Scientist: The surface this binder covers on pea disease resistance response protein Pi49 is formed by a helix near the C-terminus, part of an earlier helix and nearby loops.

The target sequence is: MGVFNVEDEITSVVAPAILYKALVTDADNLTPKVIDAIKSIEIVEGNGGAGTIKKLTFVEDGETKHVLHKVELVDVANLAYNYSIVGGVGFPDTVEKISFEAKLSAGPNGGSIAKLSVKYFTKGDAAPSEEQLKTDKAKGDGLFKALEGYCLAHPDYN

The starting minibinder, 65 residues long, is: QPVRNFSPEEFEARARAAAREVAEAMRQGASNQEVQRIFARYAKGMKDKQIVKFHFRFLELLEEQ

In silico complex, binder last:
């Protein structure tokens, strides 16, 4: 089994606590509200903390699809959130598991630095394809920017 | 004030005005809070799903400044 790590960093003018609230704490309610393709995020097991299973339902290419996320860590004090994809679409035959570790910290002028680490657990010696890496990055960037935009447009969101 | 979908013309005009004003504010050393207040003013009254498109367009236009 191969393990491939991809790291990314994004800065934001939005303060860390507010950005964490949108991206993690309120994400189940906000994401379907602001992203047309995402229809719902539902807890199917657990209470929102570690071990929780969430079902994300979305439309892609005119088809309704879903993905299952397992929450691995919720650490509000340190603004950290870890989860893994455990089911649904997005698993090419060569990938067994994808895990995500996210942390926000203070950035310049009261903004944020968001660090993301993604681990692909692959079958045999296979690496994630360049297409998968590009697609996954675009989806993550898009989600981040959408919820950041919500924060920017709602100054009373606190 | 009720939220609404903005026409394509109004949407684009606001995005350009927001990018221009934010770019000028940043050149003058504006804080992140001032940048957020400017953006929010131009996004006022937009439906949430249109705000997402507006934010993406704003970022494109800001980069061009």
């Amino acid at each position: 089994m191969g393990v491939f790590n991809v790291e990314d960093e994004i800065t934001s003018v939005v303060a860390p606590a507010i950005l964490y609230k949108a991206l993690v704490t309120d994400a189940d309610n906000l994401t379907p509200k602001v992203i047309d393709a995402i229809k719902s995020i539902e807890i199917v097991e657990g209470n929102g903390g570690a071990g929780t299973i969430k079902k994300l339902t979305f439309v892609e290419d005119g088809e309704t699809k879903h993905v299952l996320h397992k929450v691995e860590l919720v650490d509000v004090a340190n603004l950290a959130y870890n989860y893994s994809i455990v089911g649904g679409v997005g698993f090419p035959d060569t990938v067994e598991k994808i895990s995500f570790e996210a942390k926000l910290s203070a950035g310049p002028n009261g903004g944020s630095i968001a660090k993301l680490s993604v681990k692909y657990f692959t079958k045999g010696d296979a690496a994630p394809s360049e297409e998968q890496l590009k697609t996954d990055k675009a989806k993550g960037d898009g989600l981040f920017k959408a919820l950041e935009g919500y924060c920017l447009a709602h100054p009373d969101y606190n | 004030q009720p939220v609404r979908n903005f026409s394509p013309e109004e949407f684009e005009a606001r995005a350009r005005a927001a990018a221009r004003e934010v770019a000028e504010a940043m050149r003058q050393g504006a804080s992140n809070q001032e940048v957020q207040r400017i953006f929010a003013r131009y996004a006022k009254g937009m439906k949430d799903k249109q705000i997402v498109k507006f934010h993406f367009r704003f970022l494109e236009l800001l980069e061009e400044q």

How do they meet?

Colleague: Through the binder's second and third helices. Every structure and outcome here is a computed prediction, untested by experiment. Each variant is compared with the best binder so far, which we call the template.

Scientist: What happens with isoleucine 51 to histidine, in the binder's third helix?

Colleague: The modelled interface deteriorates sharply. Ile51 rests against target Ala153, whereas the variant has no reliable pose. A polar ring probably suits that small nonpolar patch poorly.

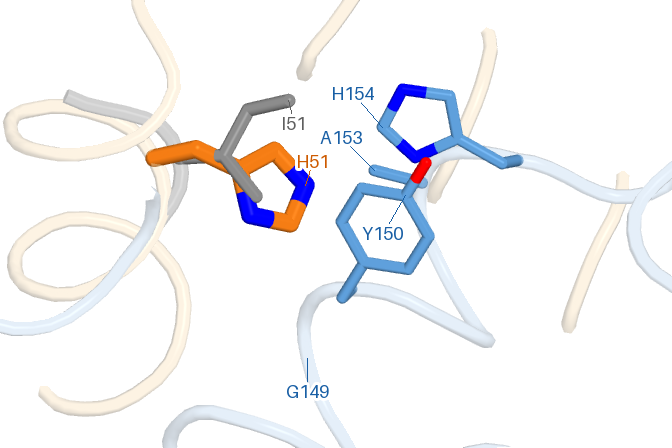
Isoleucine 51 to histidine near target Ala153 and His154, with the old side chain gray, the new one orange and target residues blue. Each close-up shows one of several predicted models, with close polar atoms joined by dashes; the description keeps to bonds found in a majority of the models.

Scientist: And aspartate 48 to methionine, in the same helix?

Colleague: Computed binding goes down steeply. Asp48 touches target Val34 and Tyr150 and hydrogen-bonds to target His154. With methionine the binder cannot be placed confidently, leaving the cause unclear.

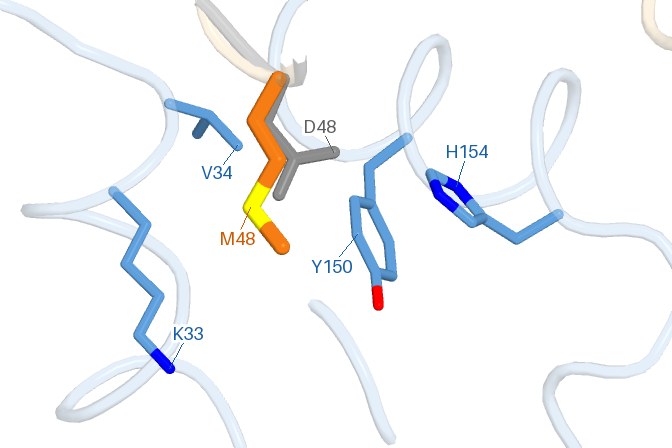
Aspartate 48 to methionine, with target Val34, Tyr150 and His154.

Scientist: What about lysine 47 to serine, in a loop, with glutamine 50 to glutamate, in the third helix?

Colleague: The modelled interface improves, and this becomes the template. Neither position touches the target steadily, before or after, though binder Asn32 gains a hydrogen bond to the backbone of target Val13. Serine and glutamate may stabilize the start of the helix, but their contributions cannot be separated.

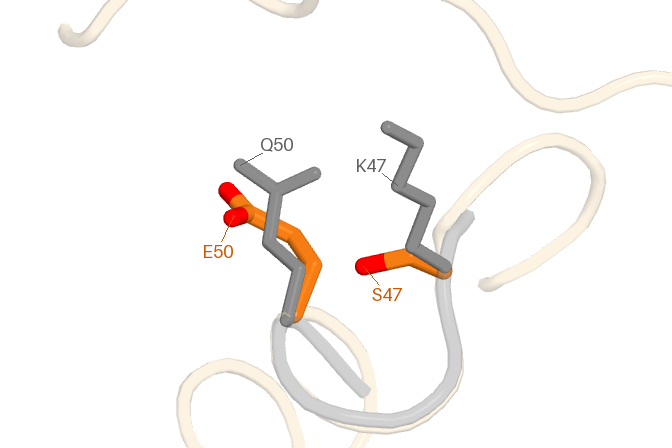
Lysine 47 to serine and glutamine 50 to glutamate, with no target residue close enough to draw.

Scientist: How does alanine 40 to glutamate fare, in the second helix?

Colleague: Computed binding goes far down. Both side chains lie against target Ala153 and Pro155, so the likely trouble is added bulk or charge on a nonpolar surface.

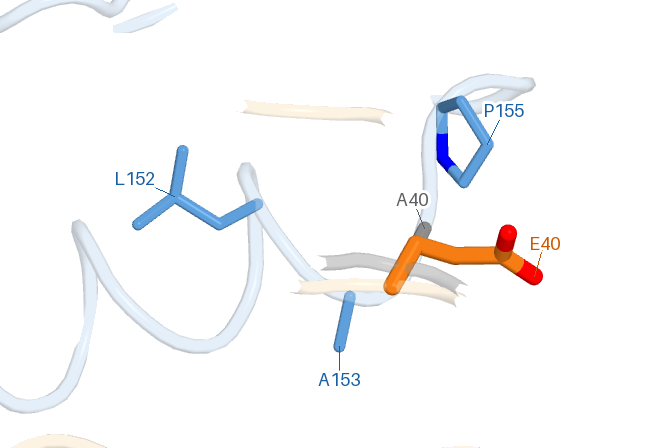
Alanine 40 to glutamate beside target Ala153 and Pro155.

Scientist: And leucine 59 to alanine, late in the third helix?

Colleague: The modelled interface deteriorates. Leucine leans on target Lys145, which alanine hardly reaches. The longer side chain presumably covers the hydrocarbon part of that lysine.

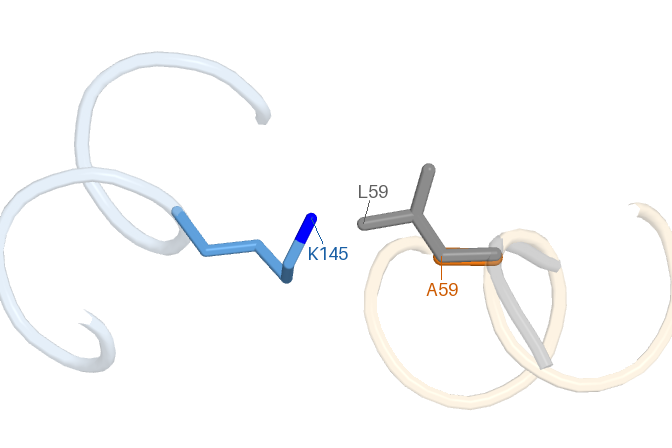
Leucine 59 to alanine beside target Lys145.

Scientist: What does phenylalanine 39 to methionine do in the second helix?

Colleague: It sends computed binding sharply down. The ring covers target Leu152 and Ala153, while methionine only grazes Leu152. Binder Ala40 and His55 also lose contacts, although His55 gains a hydrogen bond to target Glu148. The rigid ring seems to support the packing around it.

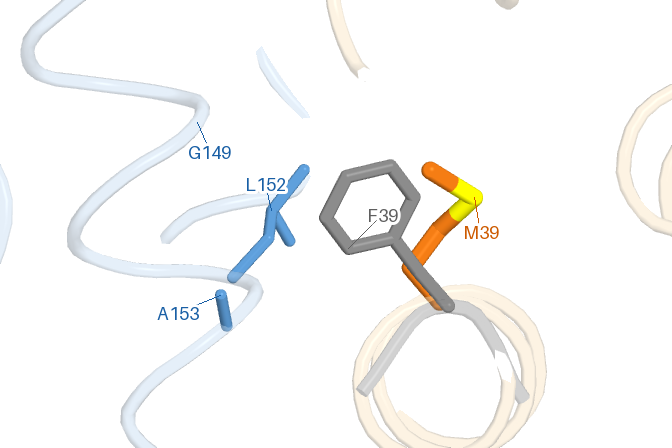
Phenylalanine 39 to methionine, with target Leu152 and Ala153.

Scientist: And asparagine 32 to glycine, earlier in that helix?

Colleague: Computed binding goes up, so glycine joins the template. Asparagine hydrogen-bonds to the target backbone at Val13, Pro108 and Asn109. Glycine makes a backbone-to-backbone hydrogen bond with Asn109, and binder Val35 now meets target Val13. Removing the side chain may allow a closer approach.

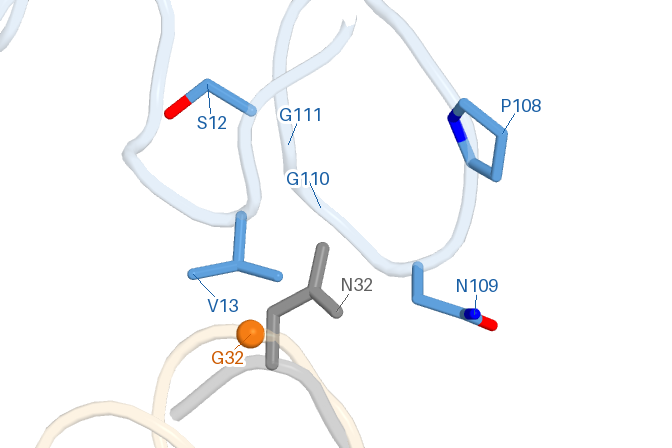
Asparagine 32 to glycine near target Val13, Pro108 and Asn109.

Scientist: Suppose we pair glutamine 36 to phenylalanine, in the second helix, with lysine 49 to valine, in the third?

Colleague: The modelled interface deteriorates greatly. In the template, Gln36 hydrogen-bonds to the backbone of target Cys151, and Lys49 forms a salt bridge with target Asp36. Neither new side chain can make such bonds, and no dependable pose emerges. Either substitution could be responsible.

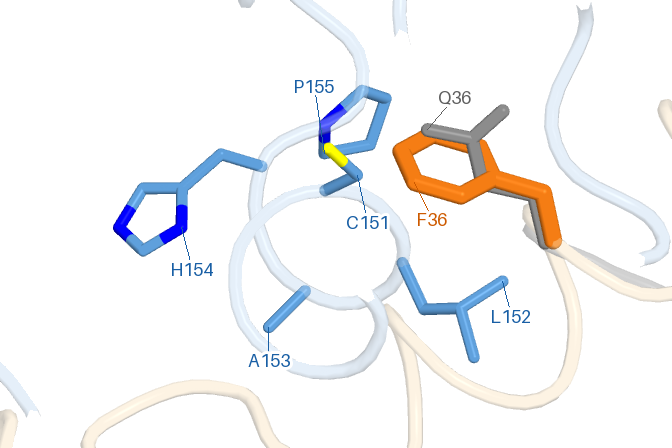
Glutamine 36 to phenylalanine, laid onto the earlier design's pose, near target Cys151, Leu152 and Pro155.

Scientist: What about alanine 40 to leucine?

Colleague: Computed binding goes down heavily. Leucine still touches target Ala153 and Pro155, but binder Phe39 loses its contact with Ala153, and binder Lys49 and His55 lose contacts too. Since leucine is uncharged, size looks like the problem.

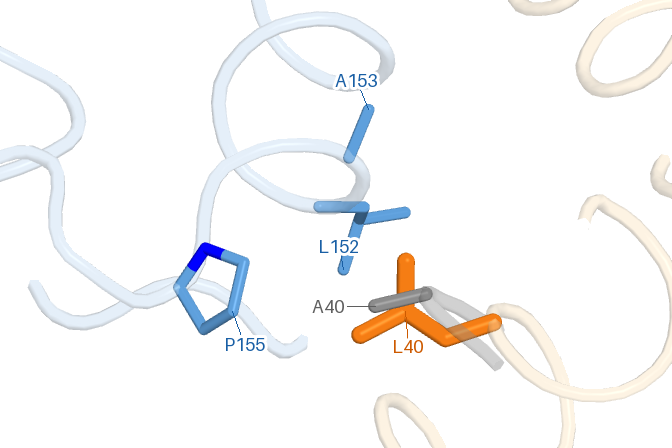
Alanine 40 to leucine, with target Leu152, Ala153 and Pro155.

Scientist: And lysine 49 to asparagine with histidine 55 to asparagine, both in the third helix?

Colleague: The modelled interface deteriorates severely. In the template, Lys49 pairs with target Asp36, while His55 lies across target Lys145, Glu148, Gly149 and Leu152. Asparagine may be too short for either role, but the variant's placement is uncertain and neither substitution can be singled out.

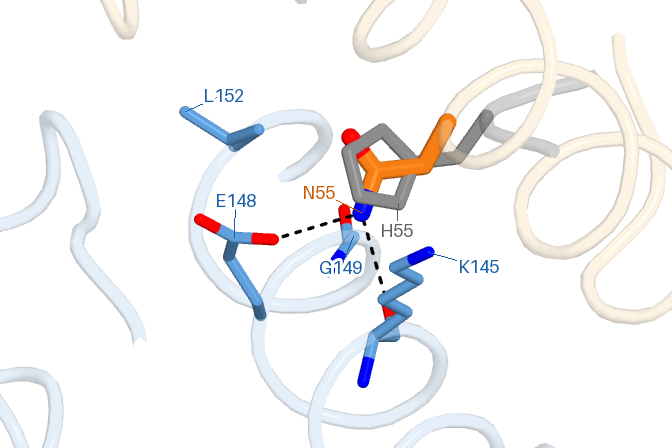
Histidine 55 to asparagine near target Lys145, Glu148, Gly149 and Leu152.

Scientist: How about aspartate 48 to leucine?

Colleague: Computed binding is about level, and the template keeps aspartate. Leucine gives up the hydrogen bond to target His154 but retains target Tyr150 and reaches target Lys33, which may compensate. That bond therefore seems dispensable. The contacts do not explain why methionine does so much worse on the earlier template.

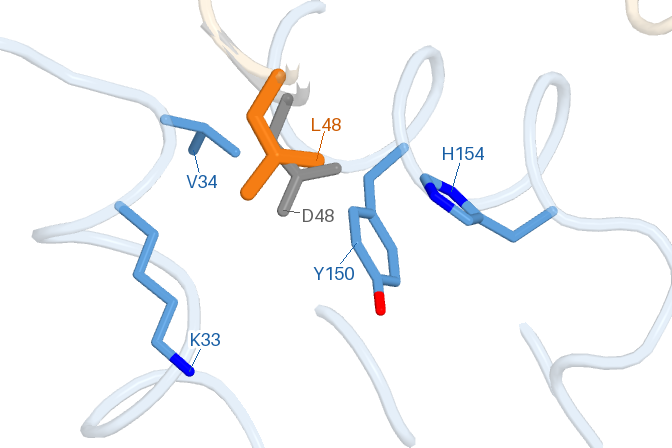
Aspartate 48 to leucine, with target Lys33, Tyr150 and His154.

Scientist: What follows from alanine 40 to arginine?

Colleague: A large deterioration in the modelled interface. Arginine keeps alanine's contacts and adds a hydrogen bond to the backbone of target Leu152. However, binder Gln36 leaves target Cys151 and Pro155 and bonds to target Val13 instead. Bulk here again appears to disturb the neighbors.

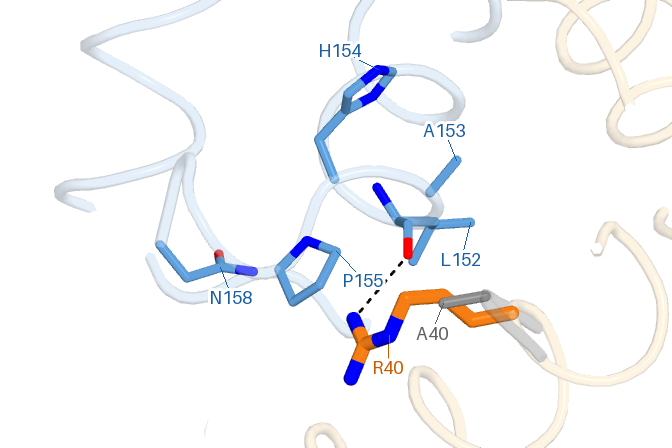
Alanine 40 to arginine beside target Leu152, Ala153 and Pro155.

Scientist: And histidine 55 to tyrosine?

Colleague: The modelled interface improves, and tyrosine is carried forward. It covers the same target residues, exchanging histidine's hydrogen bonds to the target backbone at Lys145 and Gly149 for one to Glu148. A longer aromatic side chain with a hydroxyl tip plausibly fits this stretch better, even though binder Val35 loses touch with target Val13.

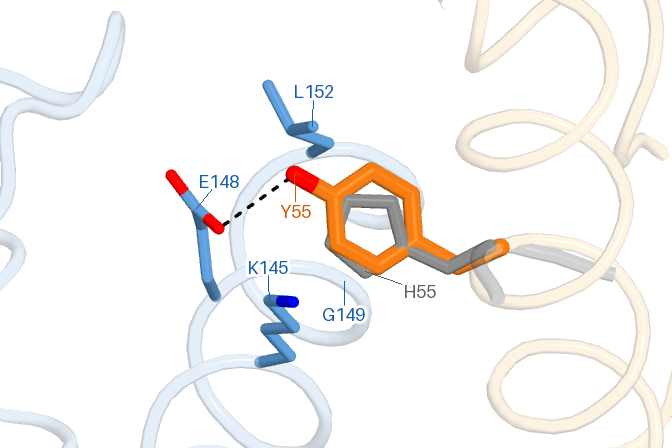
Histidine 55 to tyrosine, with target Lys145, Glu148, Gly149 and Leu152.

Scientist: What does valine 52 to isoleucine do in the third helix?

Colleague: Computed binding goes down. Both residues sit against target Val34 and Ala146, but binder Lys49 loses contact with target Lys33. The extra carbon may crowd an already filled space.

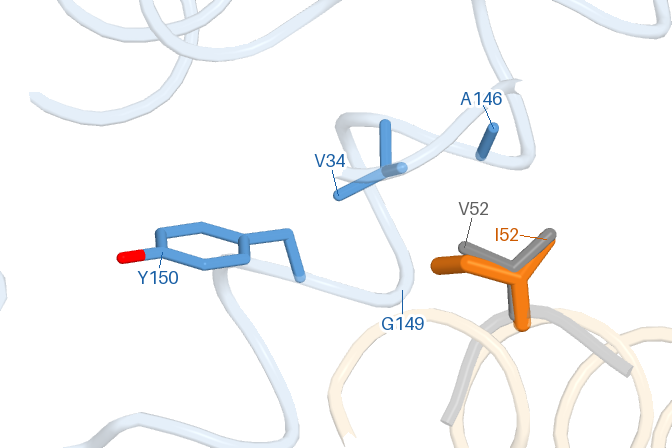
Valine 52 to isoleucine near target Val34 and Ala146.

Scientist: And alanine 43 to arginine, in the second helix?

Colleague: The modelled interface deteriorates markedly. Alanine only brushes target Ala153, while arginine presses against it and hydrogen-bonds to its backbone. Binder Asp48 loses its bond to target His154, but Leu48 manages without that, so crowding or charge may matter more.

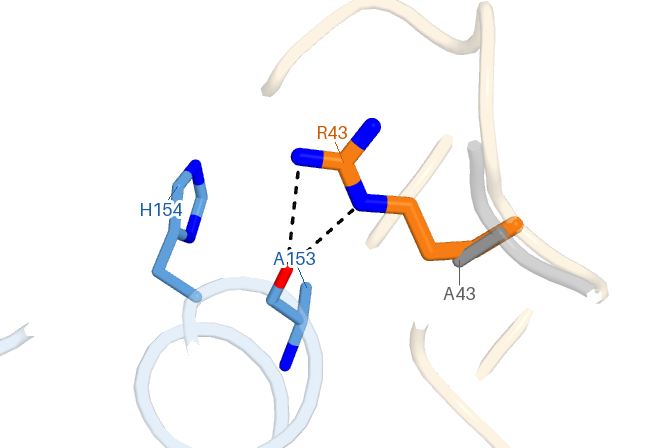
Alanine 43 to arginine beside target Ala153 and His154.

Scientist: How does lysine 49 to arginine fare?

Colleague: Computed binding is essentially unchanged, and lysine stays. Arginine preserves the salt bridge to target Asp36 while trading contacts with target Lys33 and Val34 for a hydrogen bond to the backbone of target Pro32. The positive charge seems to be what counts.

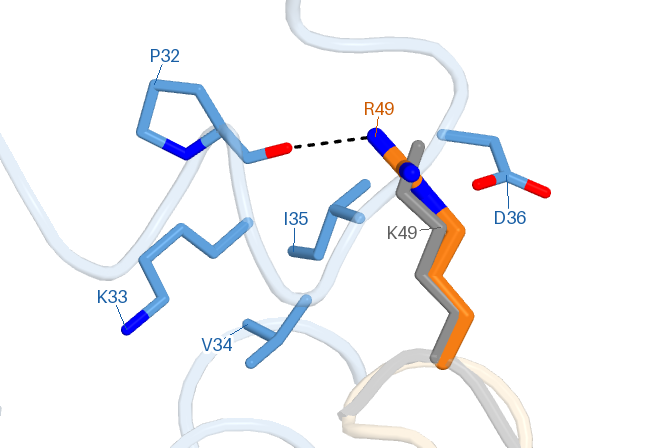
Lysine 49 to arginine, with target Pro32, Lys33, Val34 and Asp36.

Scientist: And lysine 49 to arginine together with tyrosine 55 to leucine?

Colleague: Computed binding goes far down, and the complex has no trustworthy pose. Because the arginine alone is neutral, suspicion falls on leucine, which offers neither tyrosine's flat ring nor a hydrogen bond to target Glu148.

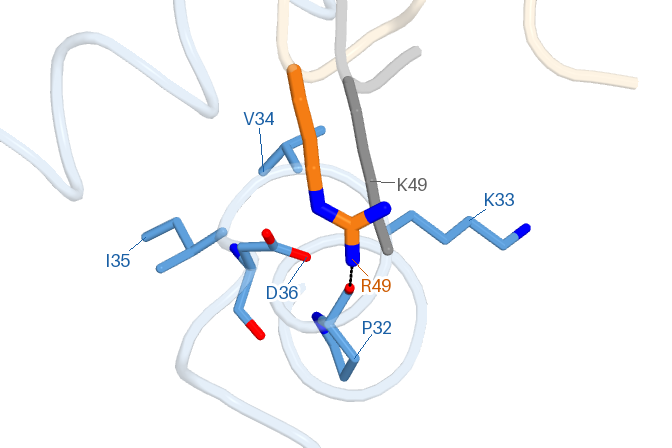
Lysine 49 to arginine near target Pro32, Lys33 and Asp36.

Scientist: Which design is best overall?

Colleague: The one combining asparagine 32 to glycine, lysine 47 to serine, glutamine 50 to glutamate and histidine 55 to tyrosine. Its modelled interface is much improved over the start and is predicted with confidence.

Its sequence is: QPVRNFSPEEFEARARAAAREVAEAMRQGASGQEVQRIFARYAKGMSDKEIVKFYFRFLELLEEQ

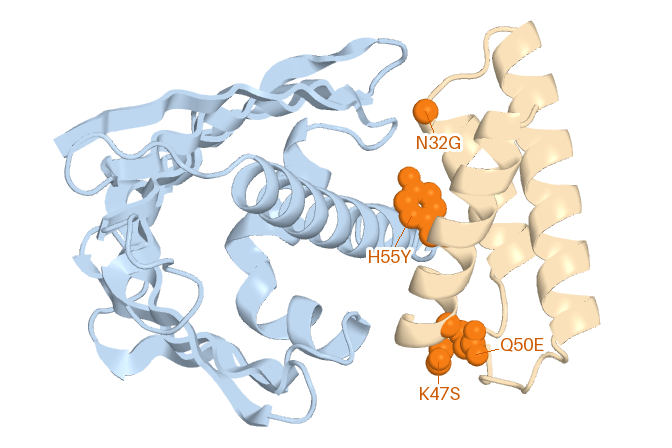
The whole final complex, with the target pale blue, the binder pale orange and side chains that differ from the start as orange spheres.

Scientist: So what does this target want from a binder?

Colleague: The predictions favor close nonpolar packing around target Leu152, Ala153 and Pro155, supplied by an aromatic Phe39, an aliphatic Ile51 and a small Ala40. They also favor binder Val52 against target Val34 and Ala146, binder Leu59 along target Lys145, and binder Tyr55 bonding to target Glu148.

Around that core, they favor glycine at binder position 32, the Ser47 and Glu50 pair, and a positive residue at 49 facing target Asp36. Binder Gln36 contributes a hydrogen bond, though its importance is not isolated, and position 48 accepts aspartate or leucine.

They argue against enlarging binder positions 40, 43 or 52, shortening 59, removing the ring at 39 or 55, and placing histidine at 51 or methionine at 48. An added hydrogen bond is not expected to make up for a side chain that disturbs its neighbors.